# Reading an antibody interface on Burkholderia Gp64

The surface of Burkholderia Gp64 covered by this antibody Fv consisted of several strands and their adjoining loops. It was rich in charged side chains, with small nonpolar patches between them and a stretch of backbone open to hydrogen bonding.

Target sequence: MSAITDRFEAVDKSGNKYNVVVRQDVIDTSTFAEQSSELGLKEFRLSNGEPLNRVSENVFRLVRSGIEITKV

Starting heavy-chain and light-chain variable domains: VH: QVQLVQSGAEVKKPGASVKVSCKASGYTDTDYYMNWVRQAPRQGLEWMGMIDYDNGRTRYAQKFKDRVTMTRDTSTSTVYMELSSLRSEDTAVYYCARQSLYLFDPNSWYWGQGTLVTVSS VL: DIVMTQTPLSLSVTPGQPASISCRSSESVLYRGEYDLLYWYLHKPGQPPQLLIYLASYRASGVPDRFSGSGSGTDFTLKISRVEAEDVGVYYCMQSLRTPHTFGGGTKVEIK

Computed backbone of the complex, before any changes:
């Protein structure tokens, strides 16, 4: 199960604005069933679903286009 | 940039223990698993286990679970792997490998330089 | 355990020619129906393994675009469009969907 843990706005060098969503798998330790989400993986996405690389704490890169955006 | 520096080569006798260290520097992110992987001479890569650096939880390969212990010291940014009851077949290069919790990370896996452990009678 | 089968065992390649390496997993490594937790490494003598490809098809930081990964589920391929002298070493695939994480047996690439 993944949950939204943060939302923020970012901008590229041309001033275009982006809405970013942070998702993280919730590790369910209340059961003993083996699950693929046990790693607690995190991901950044645009609100439209497009994934982002994390370049640094405040800088992200659109995976498909390579455009860099900076958290406002 | 993350740098992983491992402790130096060790020569051990059968039945002894070895403790290998892996110190991270540069990037201060704690959202990672530190994995330990070994390679015996002329063999492939073998995963031994991992430790969640943030909370200290471990997962060990079944083959090693009775002999391996992984710990971390957050004050020194160092992870340790201890292997006990050494046998000659434990002679290998031991690597720490940092696994990012971020799914899309172009530096998602990063390896230390390796530590040669030689077990000889 | 997920068994990773890698072919060929070795390649001898003329400089500038392409190379292709196959990796097959005994079960799907697809995470949440979206992404294959499949990684490619280059291991050069005297150096730590170097990440080339993450999530089956994404190039790692600093990796030249002559390297590409493809495939999904259980069948994966690493391609080098033009092999250069610096590409010599042993290539490994690895899955991280389940513990134990498991590696292919390696493919030695050398220049002839």
């Amino acid at each position: 199960m993944s949950a939204i843990t943060d939302r923020f706005e970012a901008v590229d060098k041309s001033g275009n604005k982006y809405n970013v969503v942070v998702r993280q798998d919730v590790i369910d330790t209340s059961t003993f069933a083996e699950q693929s989400s046990e790693l607690g993986l995190k991901e950044f996405r645009l609100s439209n679903g497009e994934p982002l690389n994390r370049v640094s704490e405040n800088v992200f890169r659109l995976v498909r286009s390579g455009i860099e955006i900076t958290k406002v | 940039q993350v740098q992983l520096v491992q402790s130096g080569a060790e020569v051990k006798k059968p039945g002894a223990s070895v403790k290998v260290s892996c110190k991270a520097s540069g990037y201060t992110d704690t959202d990672y698993y530190m994995n330990w992987v070994r390679q015996a001479p002329r063999q492939g890569l073998e995963w031994m286990g991992m430790i969640d650096y943030d909370n200290g939880r471990t997962r060990y390969a079944q083959k090693f679970k009775d002999r391996v212990t992984m710990t971390r010291d957050t004050s020194t940014s160092t992870v340790y792997m201890e292997l006990s009851s050494l046998r000659s077949e434990d002679t290998a290069v031991y690597y720490c490998a940092r696994q990012s919790l971020y799914l899309f990370d172009p530096n998602s896996w990063y390896w230390g330089q390796g530590t040669l452990v030689t077990v000889s009678s | 355990d997920i068994v990773m089968t890698q072919t060929p065992l070795s390649l001898s390649v003329t400089p500038g020619q392409p190379a292709s390496i196959s990796c097959r997993s005994s079960e799907s490594v697809l995470y949440r129906g979206e992404y294959d937790l499949l990684y490619w490494y280059l291991h050069k003598p005297g150096q730590p393994p170097q990440l080339l490809i993450y999530l089956a098809s994404y190039r790692a930081s600093g990796v030249p675009d002559r390297f590409s990964g493809s495939g999904s589920g259980t069948d994966f391929t690493l391609k080098i469009s033009r092999v250069e002298a610096e590409d010599v070493g042993v290539y490994y695939c690895m899955q991280s969907l389940r513990t134990p994480h498991t590696f292919g047996g390696g493919t030695k690439v050398e220049i002839k």

All structures and binding outcomes here were computed, and none was measured. Residues are numbered sequentially along each chain, without an antibody numbering scheme. Each step edited the best design so far, called the reference, and was compared with it.

## CDR-H1 and CDR-L1 facing target arginines

Step 1 made heavy-chain Y27E in CDR-H1, where the tyrosine had hydrogen-bonded to target R54. The predicted interaction with the target was essentially unaffected. The glutamate found no steady partner, despite its opposite charge to the arginine. The lost bond probably mattered little, perhaps because heavy-chain D29 already paired with R54. The starting design remained the reference.

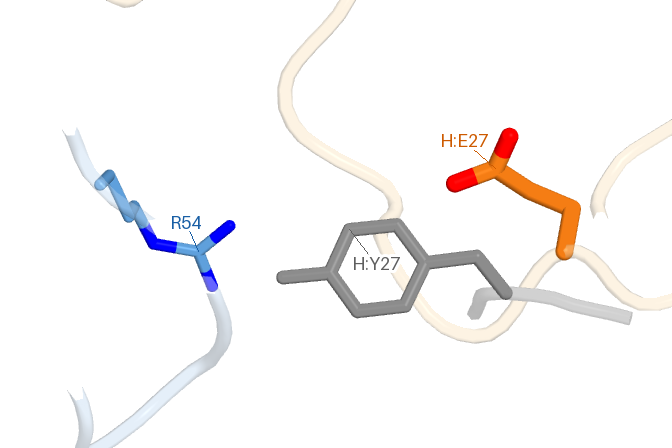
Heavy-chain Y27E beside target R54, with the old side chain in gray, the new one in orange and the target in blue. Throughout, dashed lines are the polar contacts of just the one model drawn; some don't hold up in repeat predictions, and the text doesn't count them.

Step 2 made light-chain Y35E in CDR-L1, replacing a tyrosine that had hydrogen-bonded to target R45. What this produced was tighter predicted binding, and the variant became the reference. The glutamate formed a salt bridge with R45, and heavy-chain F104 came against target E43, although polar links to target K42 and S2 were lost elsewhere. A flexible polar side chain may have suited this charged patch better than a ring.

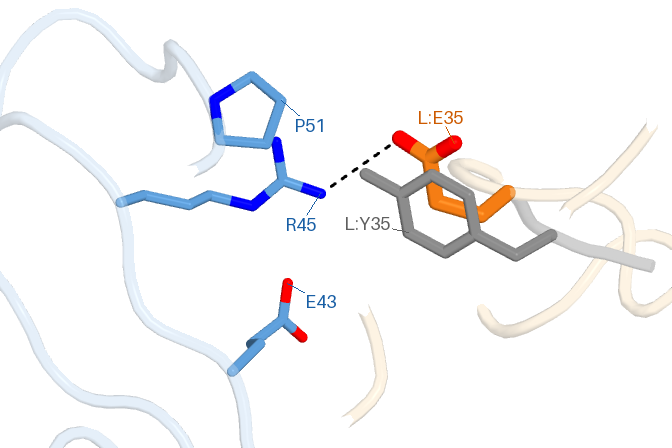
Light-chain Y35E with target E43, R45 and P51.

## CDR-H3 and the flanking light chain

Step 3 turned to CDR-H3 with heavy-chain L101M. The leucine had met target K42 through a hydrogen bond between their backbones. With the edit applied, predicted binding stayed flat, and the reference stood. Methionine kept the same bond, as might be expected of a contact that did not involve the side chain.

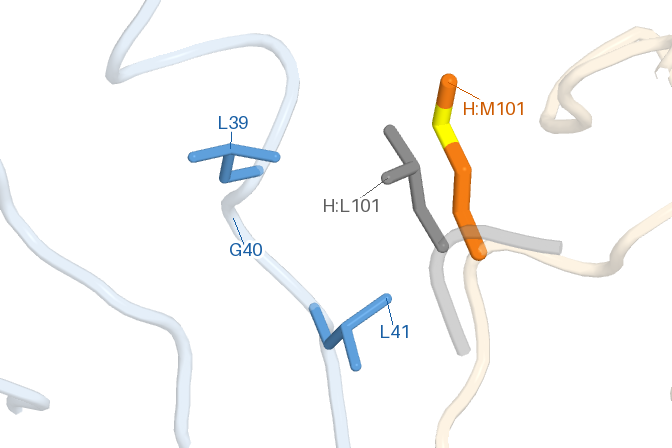
Heavy-chain L101M with target L39, G40 and L41.

Step 4 made heavy-chain F104E. The phenylalanine had rested against target E43, R45 and P51, with its backbone hydrogen-bonded to N53. This amounted to a downgrade in modelled binding and was set aside. Glutamate made a backbone bond with target R54 but gave up the ring's packing, and light-chain Y54 lost its bond to N53. A charged group was probably a poor substitute for a broad nonpolar face.

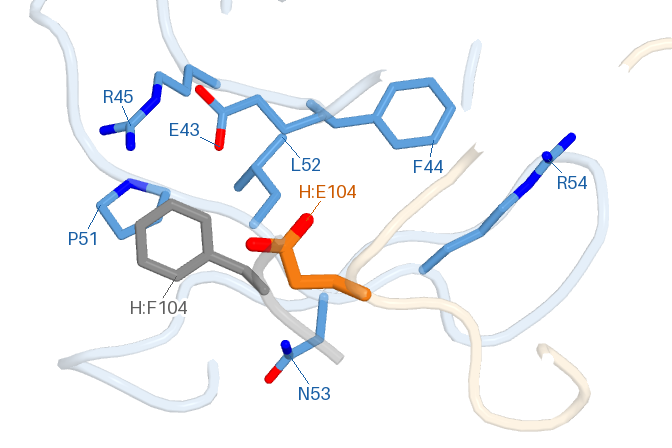
Heavy-chain F104E with target E43, R45, P51, N53 and R54.

Step 5 tried heavy-chain L101F, again replacing the leucine whose backbone bonded to target K42. The edit was expected to leave the complex about as stable as before and was not kept. The backbone bond survived and the ring added no contact, suggesting that there was room for nonpolar bulk but little for it to grip.

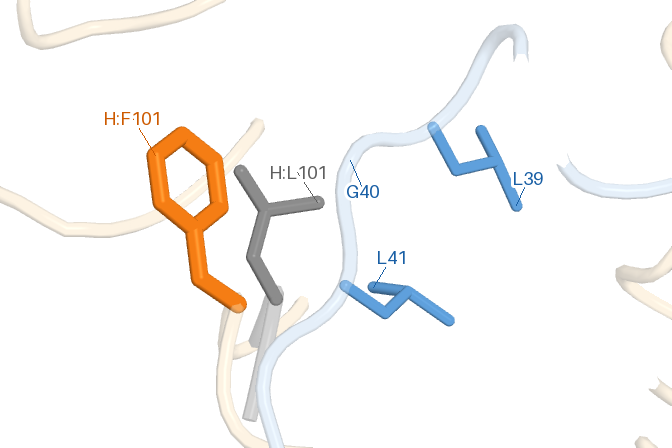
Heavy-chain L101F with target L39, G40 and L41.

Step 6 made light-chain E35Q, removing the charge that had paired with target R45. The computed interaction was largely unaffected, so E35 stayed. Glutamine hydrogen-bonded to R45 in place of the salt bridge. Because the neutral amide did about as well as the acid, the gain in step 2 probably owed more to size or flexibility than to charge.

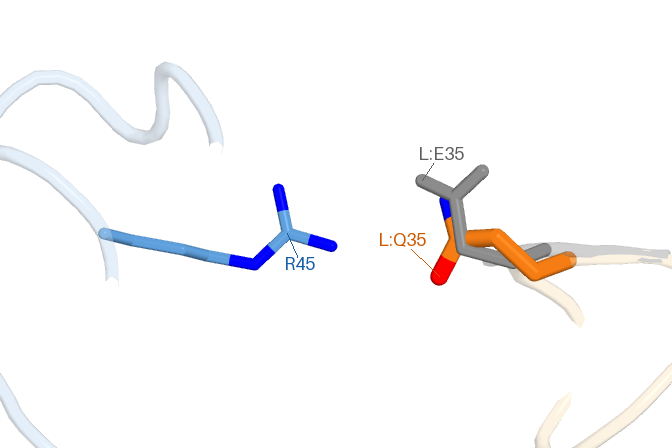
Light-chain E35Q with target R45.

Step 7 made heavy-chain L103I. The leucine had touched target E43 and shared a backbone hydrogen bond with K42. The result was tighter predicted binding, and the edit joined light-chain Y35E in the reference. Isoleucine kept those contacts and also reached target L41, while K42 gained packing from heavy-chain L101 and regained a salt bridge with heavy-chain D31. Branching near the backbone favors an extended conformation, which, combined with sufficient reach, may have improved the fit along the target strand.

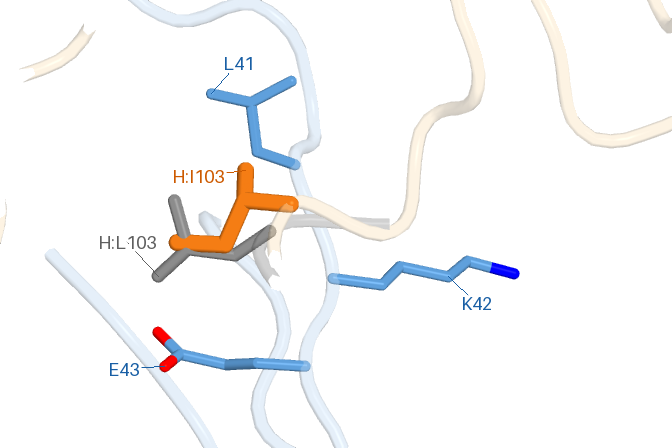
Heavy-chain L103I with target L41, K42 and E43.

Step 8 made heavy-chain F104M. In this reference, the ring lay against target R45 and P51, and the backbone bonded to N53. With methionine in place, predicted binding went down, and the edit was dropped. The new residue touched target P51, N53 and V63 but lacked the R45 contact and the backbone bond. A flexible chain apparently could not stand in for the flat ring.

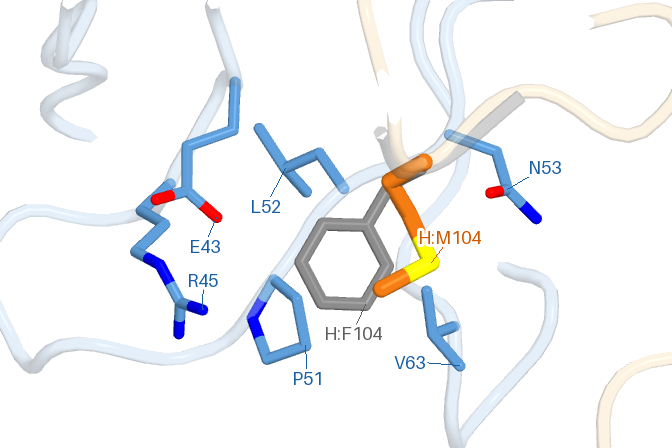
Heavy-chain F104M with target R45, P51, N53 and V63.

Step 9 replaced the same ring, beside target R45 and P51, through heavy-chain F104L. The edit counted as a downgrade to predicted binding, so F104 stayed. Leucine retained the P51 contact and the N53 bond and added a backbone bond with target R54, but it no longer touched R45. Being nonpolar seemed insufficient here without phenylalanine's size and shape.

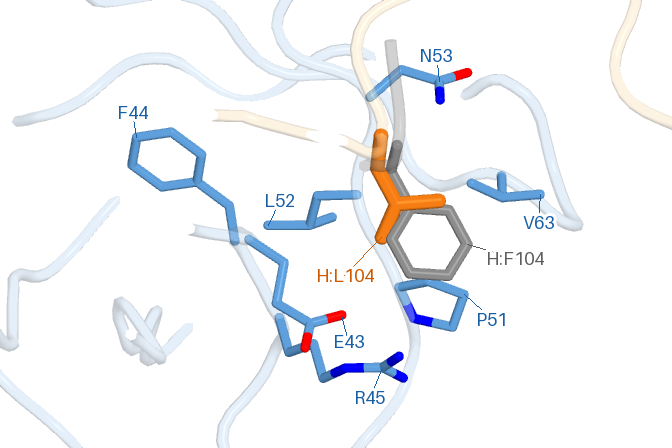
Heavy-chain F104L with target R45, P51, L52 and N53.

Step 10 made light-chain Y54L, at a framework tyrosine that had hydrogen-bonded to target N53. The edit was expected to weaken the complex and was not carried forward. Leucine had no lasting target contact, and heavy-chain contacts with target L39 and S36 also disappeared. The tyrosine's length and hydroxyl probably both mattered, illustrating how a framework residue can belong to the binding surface.

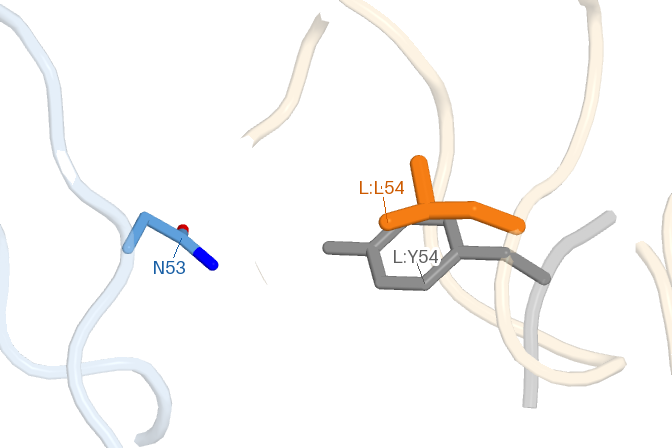
Light-chain Y54L with target N53.

## CDR-H3 beside target K42 and P51

Step 11 made heavy-chain I103V, shortening the residue that lay against target L41 and E43 and bonded to the K42 backbone. The modelled interaction suffered, and I103 stayed. Valine kept the same partners, so its own contacts did not explain the result. Heavy-chain L101 did lose its packing with K42, hinting at a looser fit; branching alone was apparently not enough.

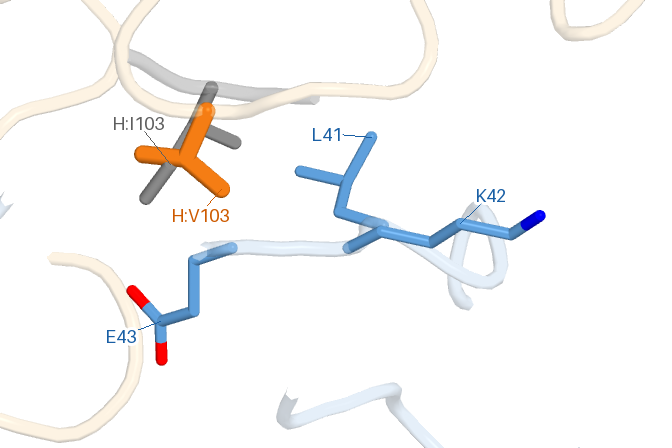
Heavy-chain I103V with target L41, K42 and E43.

Step 12 made heavy-chain F104V, exchanging the ring against target R45 and P51 for a small branched group. What followed was weaker predicted binding, and the reference stood. Valine touched target P51 and L52 and kept the backbone bond to N53, but missed R45. Light-chain R32 also changed partners. Valine probably filled too little of the space left by the ring.

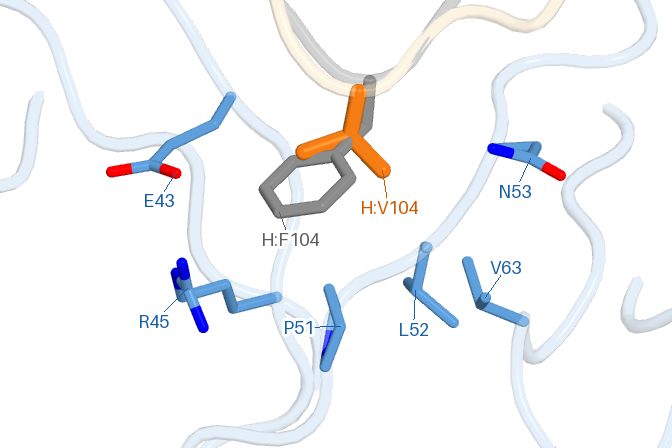
Heavy-chain F104V with target R45, P51, L52 and N53.

Step 13 made heavy-chain L101E. By then the leucine both leaned on target K42 and bonded to its backbone. With this edit, computed binding went down, so leucine was retained. Glutamate preserved those contacts and even added a salt bridge with K42, while heavy-chain F104 lost its bond to target N53. Since methionine and phenylalanine had been tolerated, the charge was the likely problem: drawing it out of water may have cost more than the pairing returned.

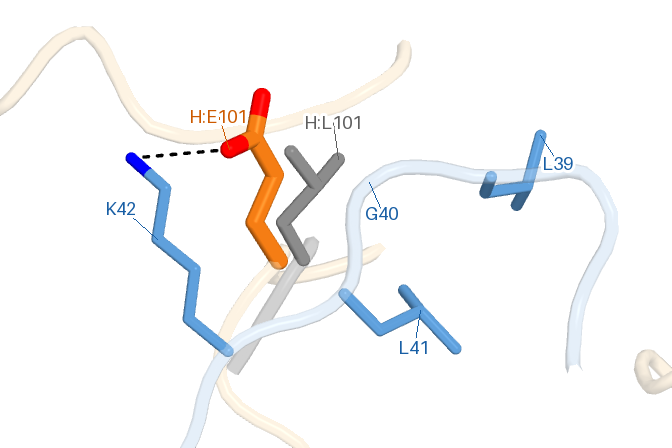
Heavy-chain L101E with target L39, G40, L41 and K42.

Step 14 made heavy-chain I103D, placing an acid where isoleucine had nestled against target L41 and E43. This was a predicted downgrade to binding and was discarded. Aspartate held the K42 backbone bond and formed a salt bridge with target R45, but it lost L41 and sat close to the negatively charged E43. Repulsion and reduced nonpolar contact probably outweighed the new pairing.

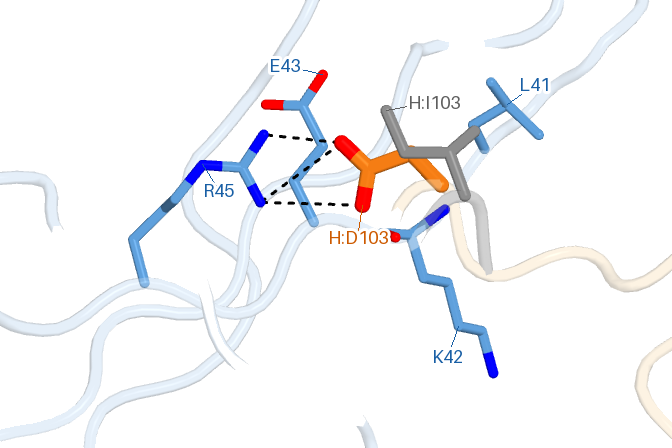
Heavy-chain I103D with target L41, K42, E43 and R45.

## The target strand around R54

Step 15 made heavy-chain P106E, farther along CDR-H3, where proline had rested on target N53. The predicted interaction benefited, and the variant became the reference. Glutamate formed a backbone bond with target R54, lay against V55 and made a salt bridge with R61. Heavy-chain S100 and Y102 also engaged R54. Replacing proline frees the backbone and restores its amide hydrogen, so the gain could have come from that change, the new charge or both.

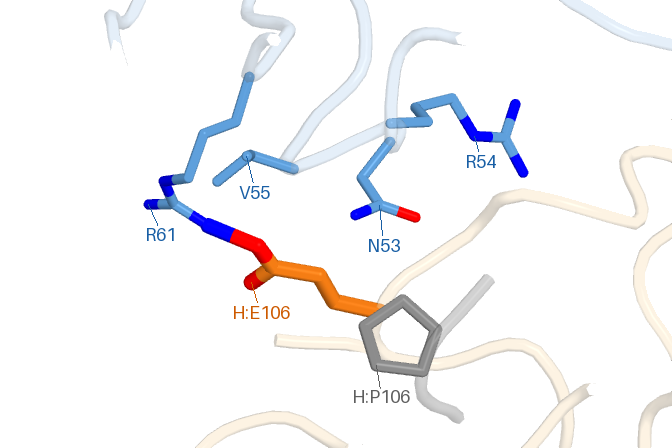
Heavy-chain P106E with target N53, R54, V55 and R61.

Step 16 made heavy-chain D105M, removing an aspartate that had pressed against target R54 in a salt bridge. The edit produced weaker modelled binding and was rejected. Methionine only grazed target N53 and R54, and the hydrogen bonds from heavy-chain S100 and E106 to R54 vanished. The aspartate may have held the arginine in place for its other partners.

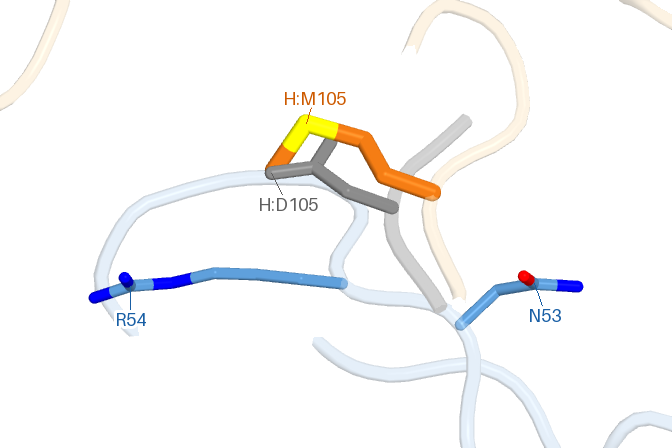
Heavy-chain D105M with target N53 and R54.

## The light-chain loops near target V63 and D25

Step 17 made light-chain Y58F in CDR-L2, where the tyrosine had lain against target V63. The edit was expected to leave the strength of the complex about unchanged, and Y58 stayed. Phenylalanine kept the V63 contact, suggesting that the ring supplied it and the hydroxyl contributed little.

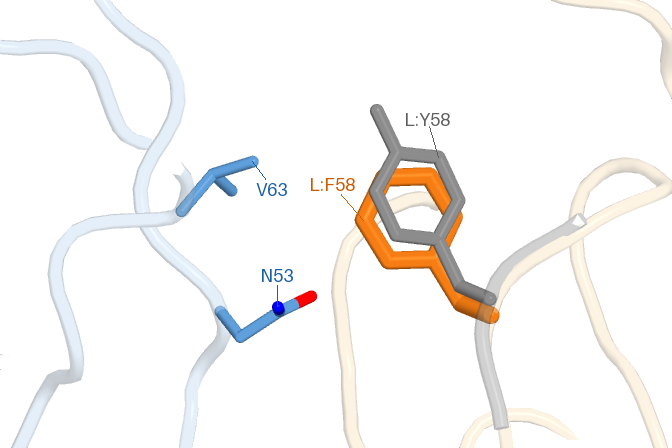
Light-chain Y58F with target N53 and V63.

Step 18 made light-chain R32Y in CDR-L1. The arginine had sat against target D25 in a salt bridge, close to the similarly charged target R23. The predicted interaction suffered, and R32 was retained. Tyrosine touched and hydrogen-bonded to target M1, S2 and D25, but the antibody shifted on the target, and heavy-chain Y33 lost its hold on L39. The missing salt bridge and the displacement probably cost more than the local contacts supplied.

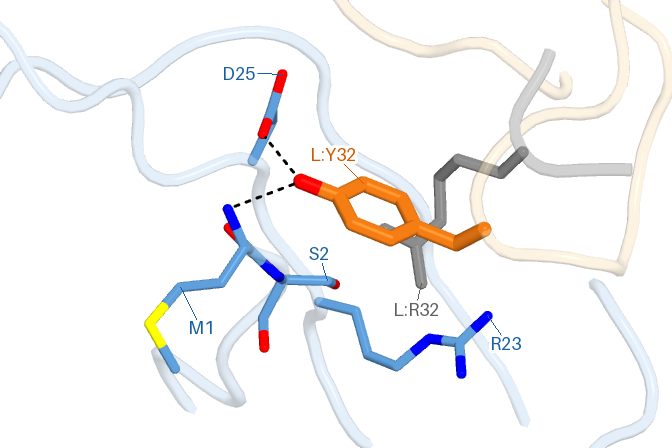
Light-chain R32Y with target M1, S2, R23 and D25.

## The whole interface

The best design combined light-chain Y35E with heavy-chain L103I/P106E. Its predicted binding was far better than that of the starting design, and its interface was modelled with confidence.

Final sequences: VH: QVQLVQSGAEVKKPGASVKVSCKASGYTDTDYYMNWVRQAPRQGLEWMGMIDYDNGRTRYAQKFKDRVTMTRDTSTSTVYMELSSLRSEDTAVYYCARQSLYIFDENSWYWGQGTLVTVSS VL: DIVMTQTPLSLSVTPGQPASISCRSSESVLYRGEEDLLYWYLHKPGQPPQLLIYLASYRASGVPDRFSGSGSGTDFTLKISRVEAEDVGVYYCMQSLRTPHTFGGGTKVEIK

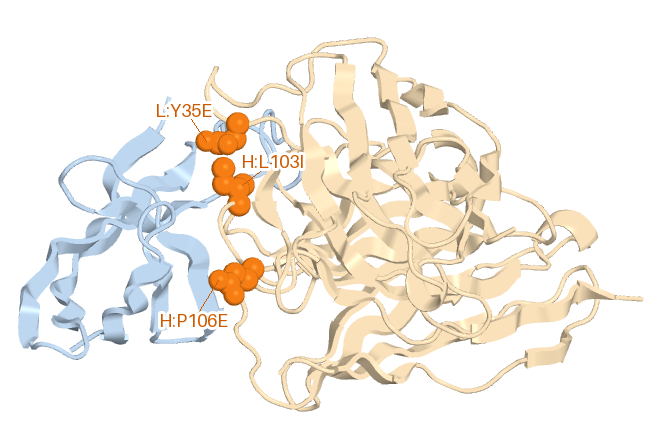
The whole final complex, with the target in pale blue, the antibody in pale orange and the side chains from light-chain Y35E and heavy-chain L103I/P106E as orange spheres.

The predictions favored a CDR-H3 that paired its backbone with target K42 and R54. Heavy-chain position 101 accepted several nonpolar side chains, whereas 103 did best with isoleucine against target L41 and E43, and 104 with phenylalanine against target P51. Acidic heavy-chain residues at 105 and 106 suited target R54 and R61.

On the light chain, the predictions favored arginine at 32 for target D25 and tyrosine at 54 for target N53, while either ring tested served at 58. Position 35 did about equally well with glutamate or glutamine, and its salt bridge was not among the final model's contacts.

The changes to avoid, by these predictions, were acids at heavy-chain 101, 103 or 104, a shorter side chain at 103, loss of the ring at 104, and removal of the polar links made by heavy-chain D105 and light-chain R32 and Y54. A new salt bridge was no guarantee of tighter predicted binding, especially where it took the place of a well-fitted nonpolar side chain.